# Fitting a minibinder to a DUF2845 domain-containing protein

The surface covered by this binder was a patch of strands, bordered by loops and helices, on a DUF2845 domain-containing protein from Strongyloididae. Every structure and outcome described here was computed rather than measured, and real binding may differ.

Target sequence: MKMYIILFILSLFVITTKGRARAGEDMFITCKIKCEGITNSNNGINLICVRKSFKGSSCRTQKKYGCGFGEHILKNYDGTIVSAAKTKGCYTDRDKRILSEQNVSEIKMNSFGTLKLDTGKRFMIINGGRCNEEYCNK

Starting binder, 94 residues: QSFYFFLAIFLLLEALDSGLSPEKLKEIYKEAKKIANSGLSPKEKKKKMYEKLRKNGVDTKGLEIDYDDDEAKDVVEIILAVIEQVINEKKKNQ

At the outset, the binder's first helix lay across target residues H72, L74, L117 and M124, while its fifth helix ran past target V50, L47 and N43. Each trial was made from the best design so far, called the parent sequence.

## 1. F10I/E84Y/E89V

The F10I/E84Y/E89V variant was predicted to bind far more weakly than the parent sequence, and was dropped. Binder F10 had rested among target L74, L117, T119, R122, F123 and M124, while binder E84 hydrogen-bonded to N43 and E89 formed a salt bridge with R122. The variant had no reliable placement. Losing the broad ring, the two carboxylates or both could explain that.

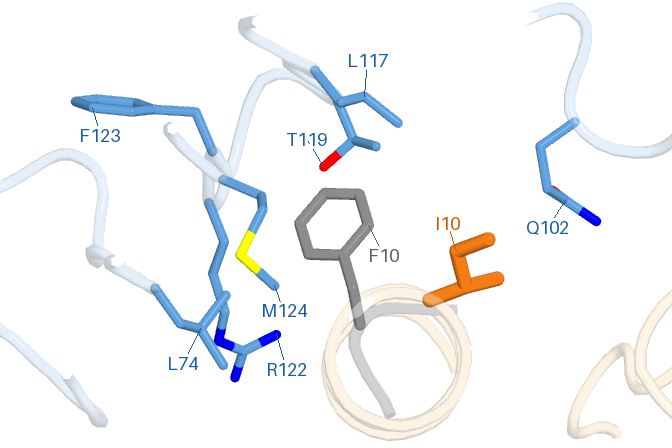
F10I laid onto the earlier pose near target L74, L117 and M124, with the old side chain gray, the new one orange and target residues blue. The close-ups each come from a single predicted structure, whose polar contacts are dashed; a bond that most other predictions lack is treated as absent in the text.

## 2. Q1E/I65L

Predicted binding of Q1E/I65L paralleled that of the parent sequence, which was retained. Binder residue 1 only grazed target I33, C90 and T92 in either form, and leucine at 65 leaned on target I98 as isoleucine had. A peripheral charge and a like-for-like hydrophobic swap apparently mattered little.

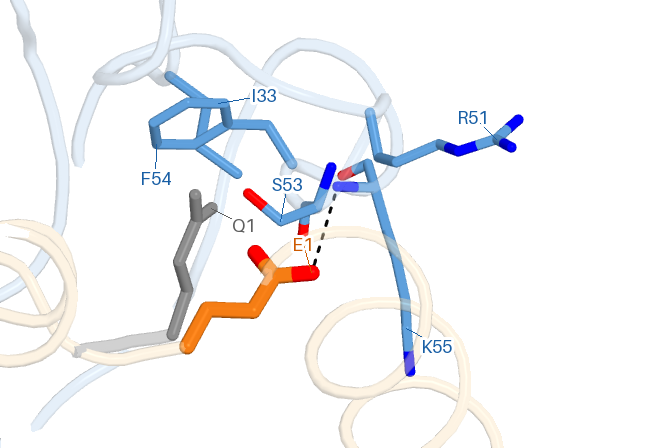
Q1E with target I33, S53 and F54.

## 3. F3I/L7I

When F3I/L7I was introduced, predicted binding improved, and this became the parent sequence. Binder I3 gave up the ring's contacts with target F69 and H72 but settled against G89 and C90, forming a backbone-to-backbone hydrogen bond with C90. Binder I7 kept target I98 and L117 and added I126. The smaller residue at 3 may have let the main chain approach more closely, though either mutation could have supplied the gain.

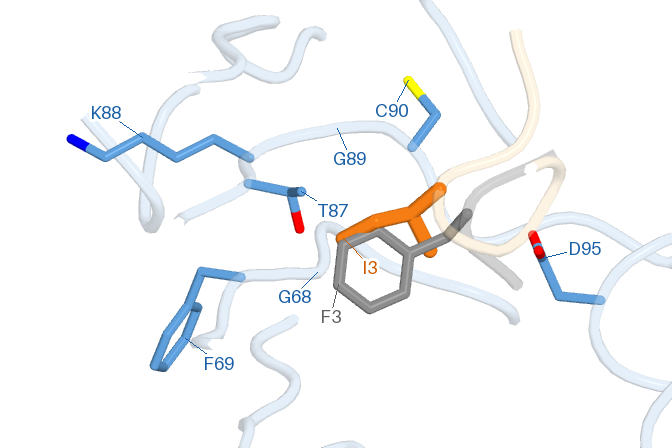
F3I with target F69, G89 and C90.

## 4. F5E/I9V/L13D/E84T

Modelling F5E/I9V/L13D/E84T suggested much poorer binding, with no dependable pose, so the parent sequence stood. Binder F5 had lain against target R51, binder I9 and L13 against L47, and binder E84 had hydrogen-bonded to N43. Aspartate at 13 would put a charge beside a hydrophobic side chain, a plausible cost, but it was not tested separately.

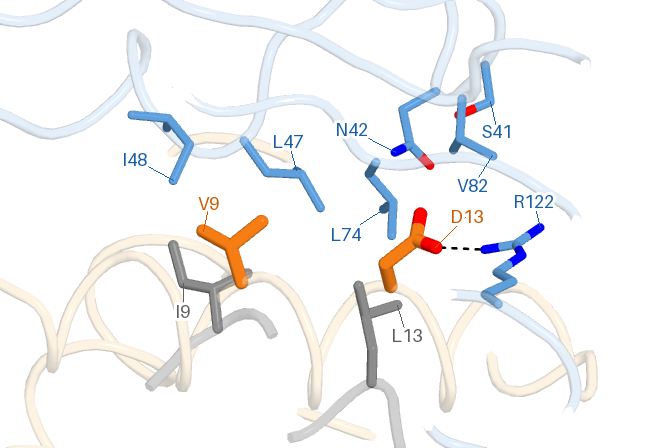
L13D and I9V with target L47, I48 and L74.

## 5. F10Y/I65R

The computed verdict on F10Y/I65R was a severely impaired binder, and it was set aside. Tyrosine added a hydroxyl to the binder ring seated among target L74, L117 and M124. Arginine added a charge at binder position 65, which had no persistent target contact in this parent. No convincing complex emerged to show which was responsible.

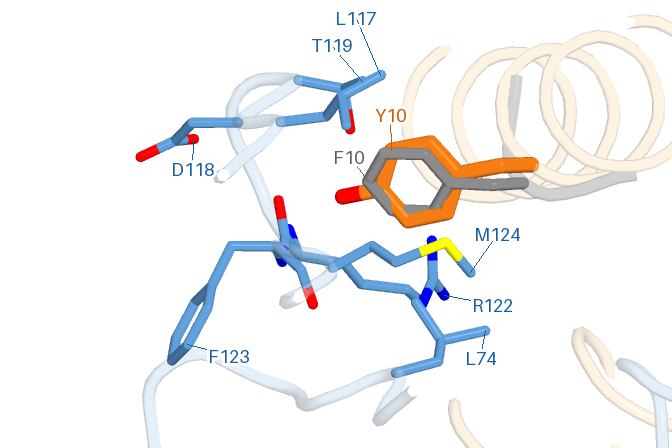
F10Y laid onto the earlier pose near target L74, T119 and M124.

## 6. I3F/Y4K/I65D/E84K

The binder bearing I3F/Y4K/I65D/E84K fell far below the parent sequence in predicted binding and was discarded. It could not be placed reliably. Phenylalanine at 3 had been accommodated in the starting design, so suspicion fell more on the charge changes. Lysine replaced binder Y4 against target Y91, L99 and I126, aspartate replaced a hydrophobic helix residue, and E84K reversed the charge facing target N43.

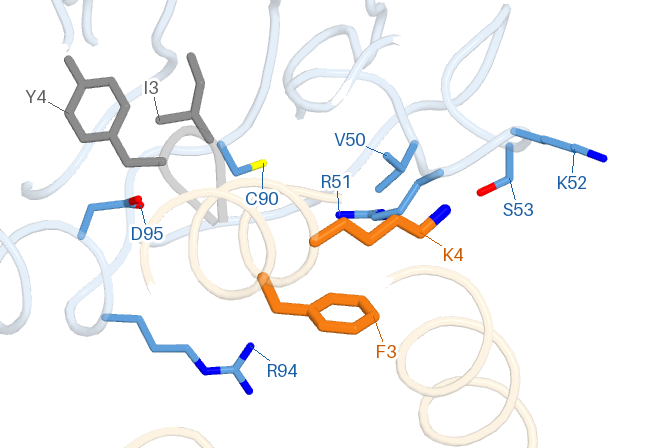
I3F and Y4K laid onto the earlier pose near target R51, R94 and D95.

## 7. E14Y/D17Y/I78W/Q85W

E14Y/D17Y/I78W/Q85W was expected to bind far more weakly, and the parent sequence was kept. Binder E14 and D17 had both paired with target R122, and D17 also with K121. Binder I78 had touched target V50, and Q85 had hydrogen-bonded to S41. No trustworthy pose remained, perhaps because the aromatics removed charge pairing and crowded the interface.

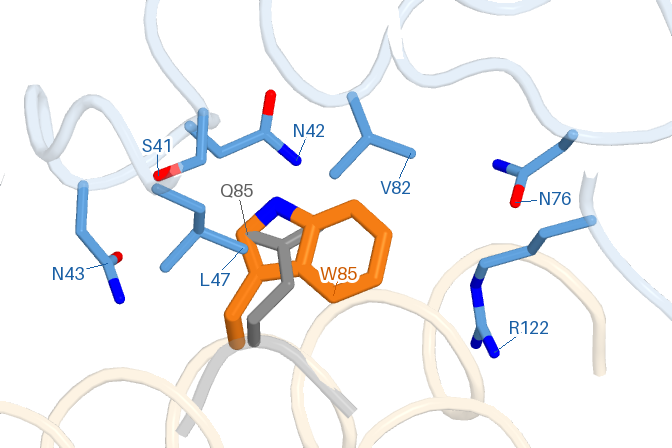
Q85W laid onto the earlier pose near target S41, L47 and V82.

## 8. S2G/F6P/I9T/E14N

In the prediction, S2G/F6P/I9T/E14N badly underperformed the parent sequence and went no further. Binder S2 had hydrogen-bonded to target D95, F6 had covered I48, H72, M124 and I126, I9 had met L47, and E14 had paired with R122. The variant had no credible pose. Proline, lacking an amide hydrogen, may have distorted the first helix, although the other mutations also removed or altered contacting groups.

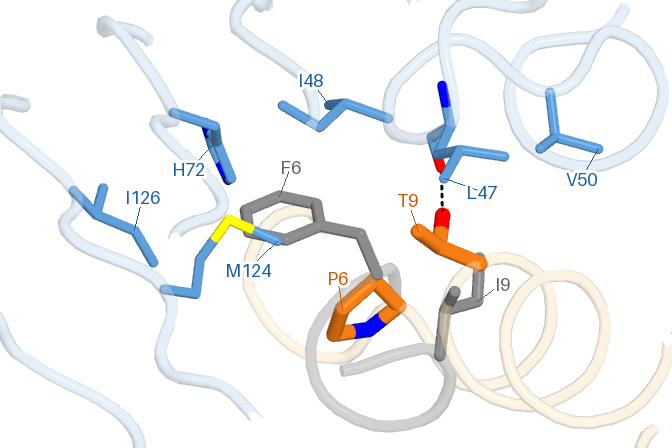
F6P and I9T with target L47, I48 and M124.

## 9. K43L/K73E

With K43L/K73E in place, predicted binding held steady and the parent sequence stayed. Neither binder position, in the third and fifth helices respectively, made lasting target contact before or after. Binder Y4 picked up target L115 and binder Y67 picked up R94, without evident benefit.

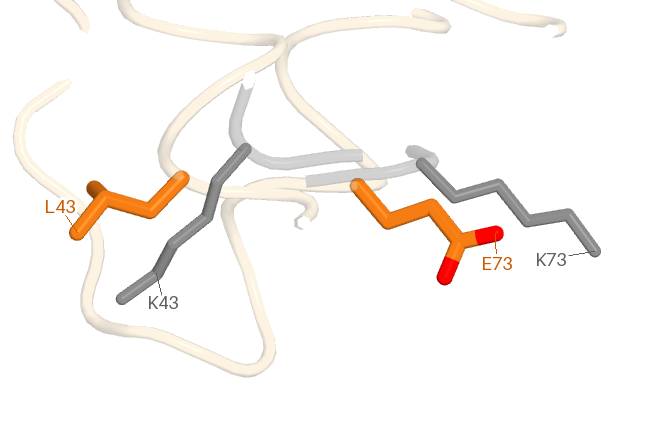
K73E and K43L, with no target residue close enough to draw.

## 10. F6A/F10Y

Modelling F6A/F10Y suggested essentially unchanged binding, so it was not adopted. Binder A6 still touched target I48, H72 and M124 but no longer reached I126. Binder Y10 kept most of the ring's packing and added hydrogen bonds to target T119 and the R122 backbone. Tyrosine could therefore fit here. The collapse in trial 5 may have come from I65R, or tyrosine may have needed the room left by alanine.

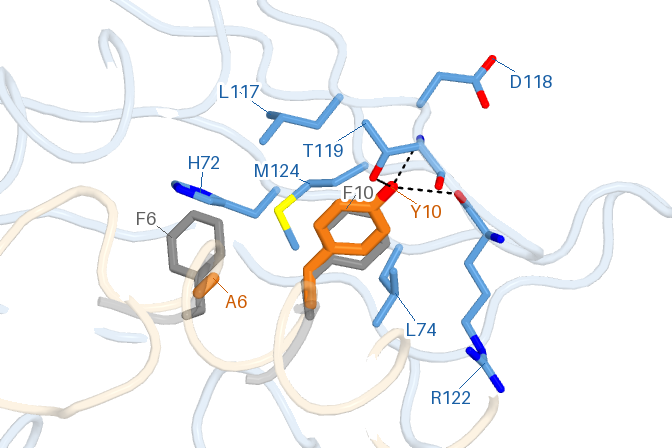
F10Y and F6A with target H72, T119 and R122.

## 11. S2Q/I3L/F6M

S2Q/I3L/F6M was judged an improved binder by the prediction and became the parent sequence. The pose shifted: binder residue 3 left the target's T87–C90 stretch for L99 and I126, keeping Y91, while binder Y4 moved over to target R94 and I98. Binder M6 retained target I48, H72 and M124, and Q2 lost serine's hydrogen bond to D95. Flexible methionine may have eased the rearrangement, but no mutation could be credited alone.

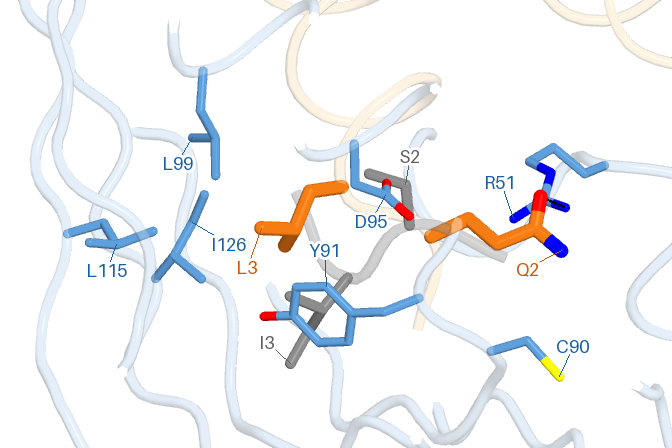
I3L and S2Q, with the old binder laid onto the new pose, near target D95, L99 and I126.

## 12. Q1L/I7L/E89D

The binder bearing Q1L/I7L/E89D was predicted to fall far short of the parent sequence and was rejected. Binder L1 kept its backbone bond to target C90 and added contact with G68. Binder residue 7, however, lost target I98, L117 and I126 and merely brushed Q102, while the shorter D89 traded the salt bridge with target R122 for a hydrogen bond to N42. Both losses looked costly, although leucine at 7 had packed well in the starting pose.

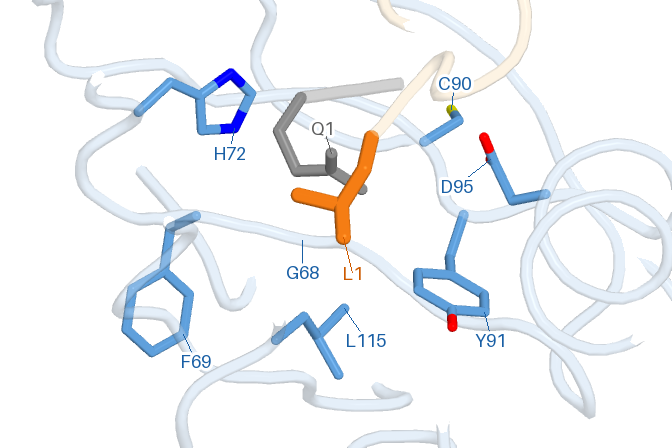
Q1L with target G68, C90 and D95.

## 13. F5L/Y67Q

F5L/Y67Q was predicted to bind more weakly, leaving the parent sequence in place. Binder L5 still touched target R51, but Q67 lost the tyrosine's contact with target R94. Aromatic faces pair well with arginine, so removing either ring could have contributed.

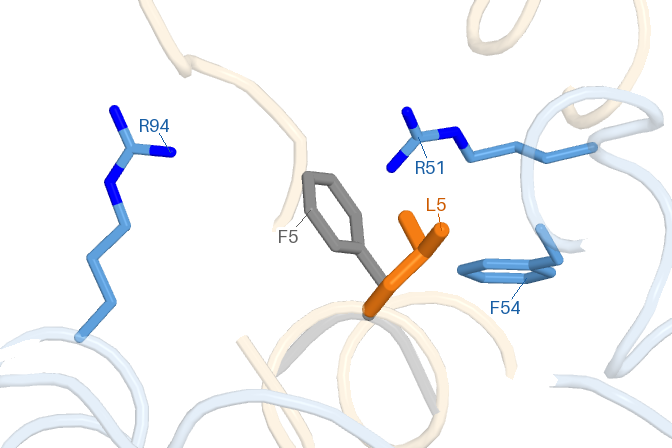
F5L with target R51, F54 and R94.

## 14. F5V/I9V/Y67E/E89K

Computed binding of F5V/I9V/Y67E/E89K trailed the parent sequence, and it was not kept. Binder V5 stayed on target R51, while V9 hardly reached L47. Binder E67 gained a salt bridge with target R94, but binder E71 switched from R94 to R51 and D74 lost its bridge to R51. Binder K89 set a positive charge beside target R122. That repulsion and the thinner packing probably outweighed the reshuffled ion pairs.

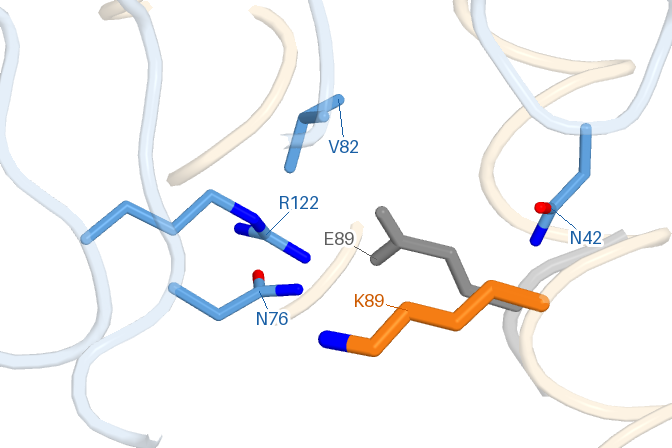
E89K with target N76, V82 and R122.

## 15. F10R/E71D/E89A

When F10R/E71D/E89A was introduced, predicted binding declined steeply, and the variant was abandoned without a reliable pose. Arginine brought charge to the binder position enclosed by target L74, L117 and M124, with target R122 close by. E71D shortened the binder's partner for target R94, and E89A removed a bridge to R122. A charge in the hydrophobic seat seemed the likeliest cause, though it was not isolated.

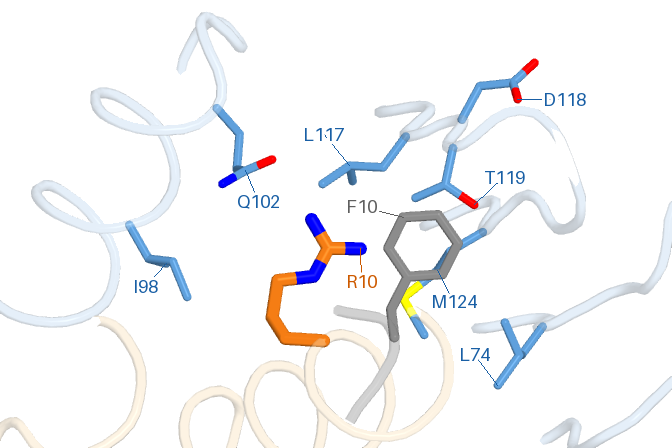
F10R laid onto the earlier pose near target L74, L117 and M124.

## 16. L3I/Y4S/D66A/N93Q

Modelling L3I/Y4S/D66A/N93Q suggested better binding, making it the parent sequence. Binder I3 kept target Y91, L99 and I126 and added packing against L115 and D95. Binder S4 held target R94 and I98 without a ring. Binder A66 gained a backbone hydrogen bond to target R94 as Y67 let go of that residue, while Q93 remained off the interface. Binder M6 also reached target I73 and L74. The smaller side chains may have allowed closer seating, but the gain belonged to the set.

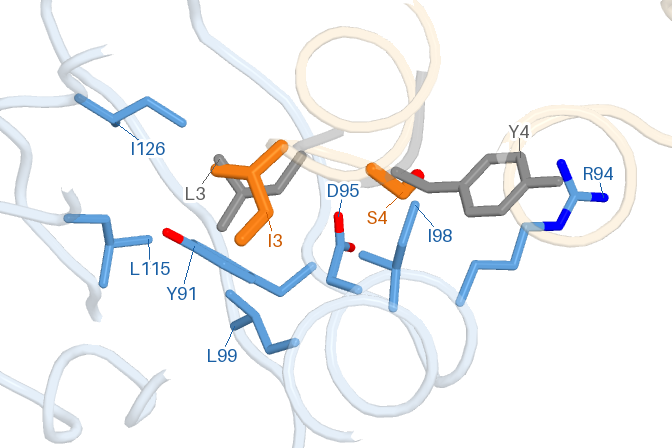
L3I and Y4S with target R94, L99 and L115.

## 17. Q2S/S4F/E89Y

Q2S/S4F/E89Y came out as an impaired binder in the prediction and was not carried forward. Binder Q2 had by now been hydrogen-bonding to target H72, T87, G89, C90 and D95; serine kept only D95. The pose shifted, with binder F4 taking over target L99 from I3, apparently competing for the same space. Binder Y89 lay against target N43, G44, I45 and V82, giving up the hydrogen bond to N76 and the salt bridge with R122.

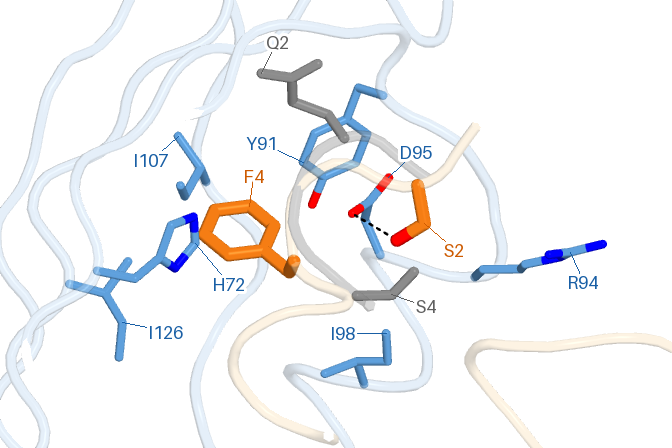
Q2S and S4F, with the old binder laid onto the new pose, near target H72, Y91 and D95.

## The final design and what the target wants

The best design came from trial 16 and differed from the start by S2Q/F3I/Y4S/F6M/L7I/D66A/N93Q. It was predicted to bind far better, with a confidently modelled interface.

Final sequence: QQISFMIAIFLLLEALDSGLSPEKLKEIYKEAKKIANSGLSPKEKKKKMYEKLRKNGVDTKGLEIAYDDDEAKDVVEIILAVIEQVINEKKKQQ

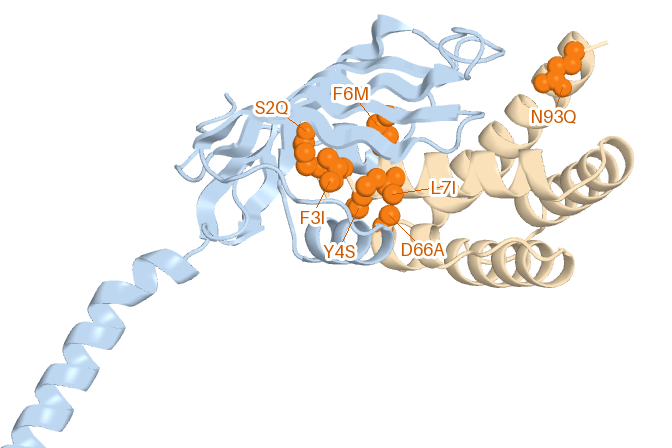
The final complex, with the target pale blue, the binder pale orange and side chains differing from the start as orange spheres.

The predictions favored a hydrophobic face on and just before the binder's first helix: an aliphatic residue at 3 against target Y91, L99 and L115, methionine at 6 over H72 and M124, isoleucine at 7 against I98 and L117, and an aromatic ring at 10 between L74 and L117. Beside this core, they favored glutamine at 2 for hydrogen bonding, a small residue at 4, and phenylalanine at 5 against target R51.

Around the rim, they favored acidic binder residues: E14, D17 and E89 facing target R122, D68 and E71 facing R94, and E77 facing K52. Every variant that replaced binder E14, E84 or E89 fared worse, though always alongside other mutations. With that same caveat, the predictions argued against charge at binder positions 10 and 13, proline in the first helix, bulky aromatics along the polar rim, and a positive charge near target R122.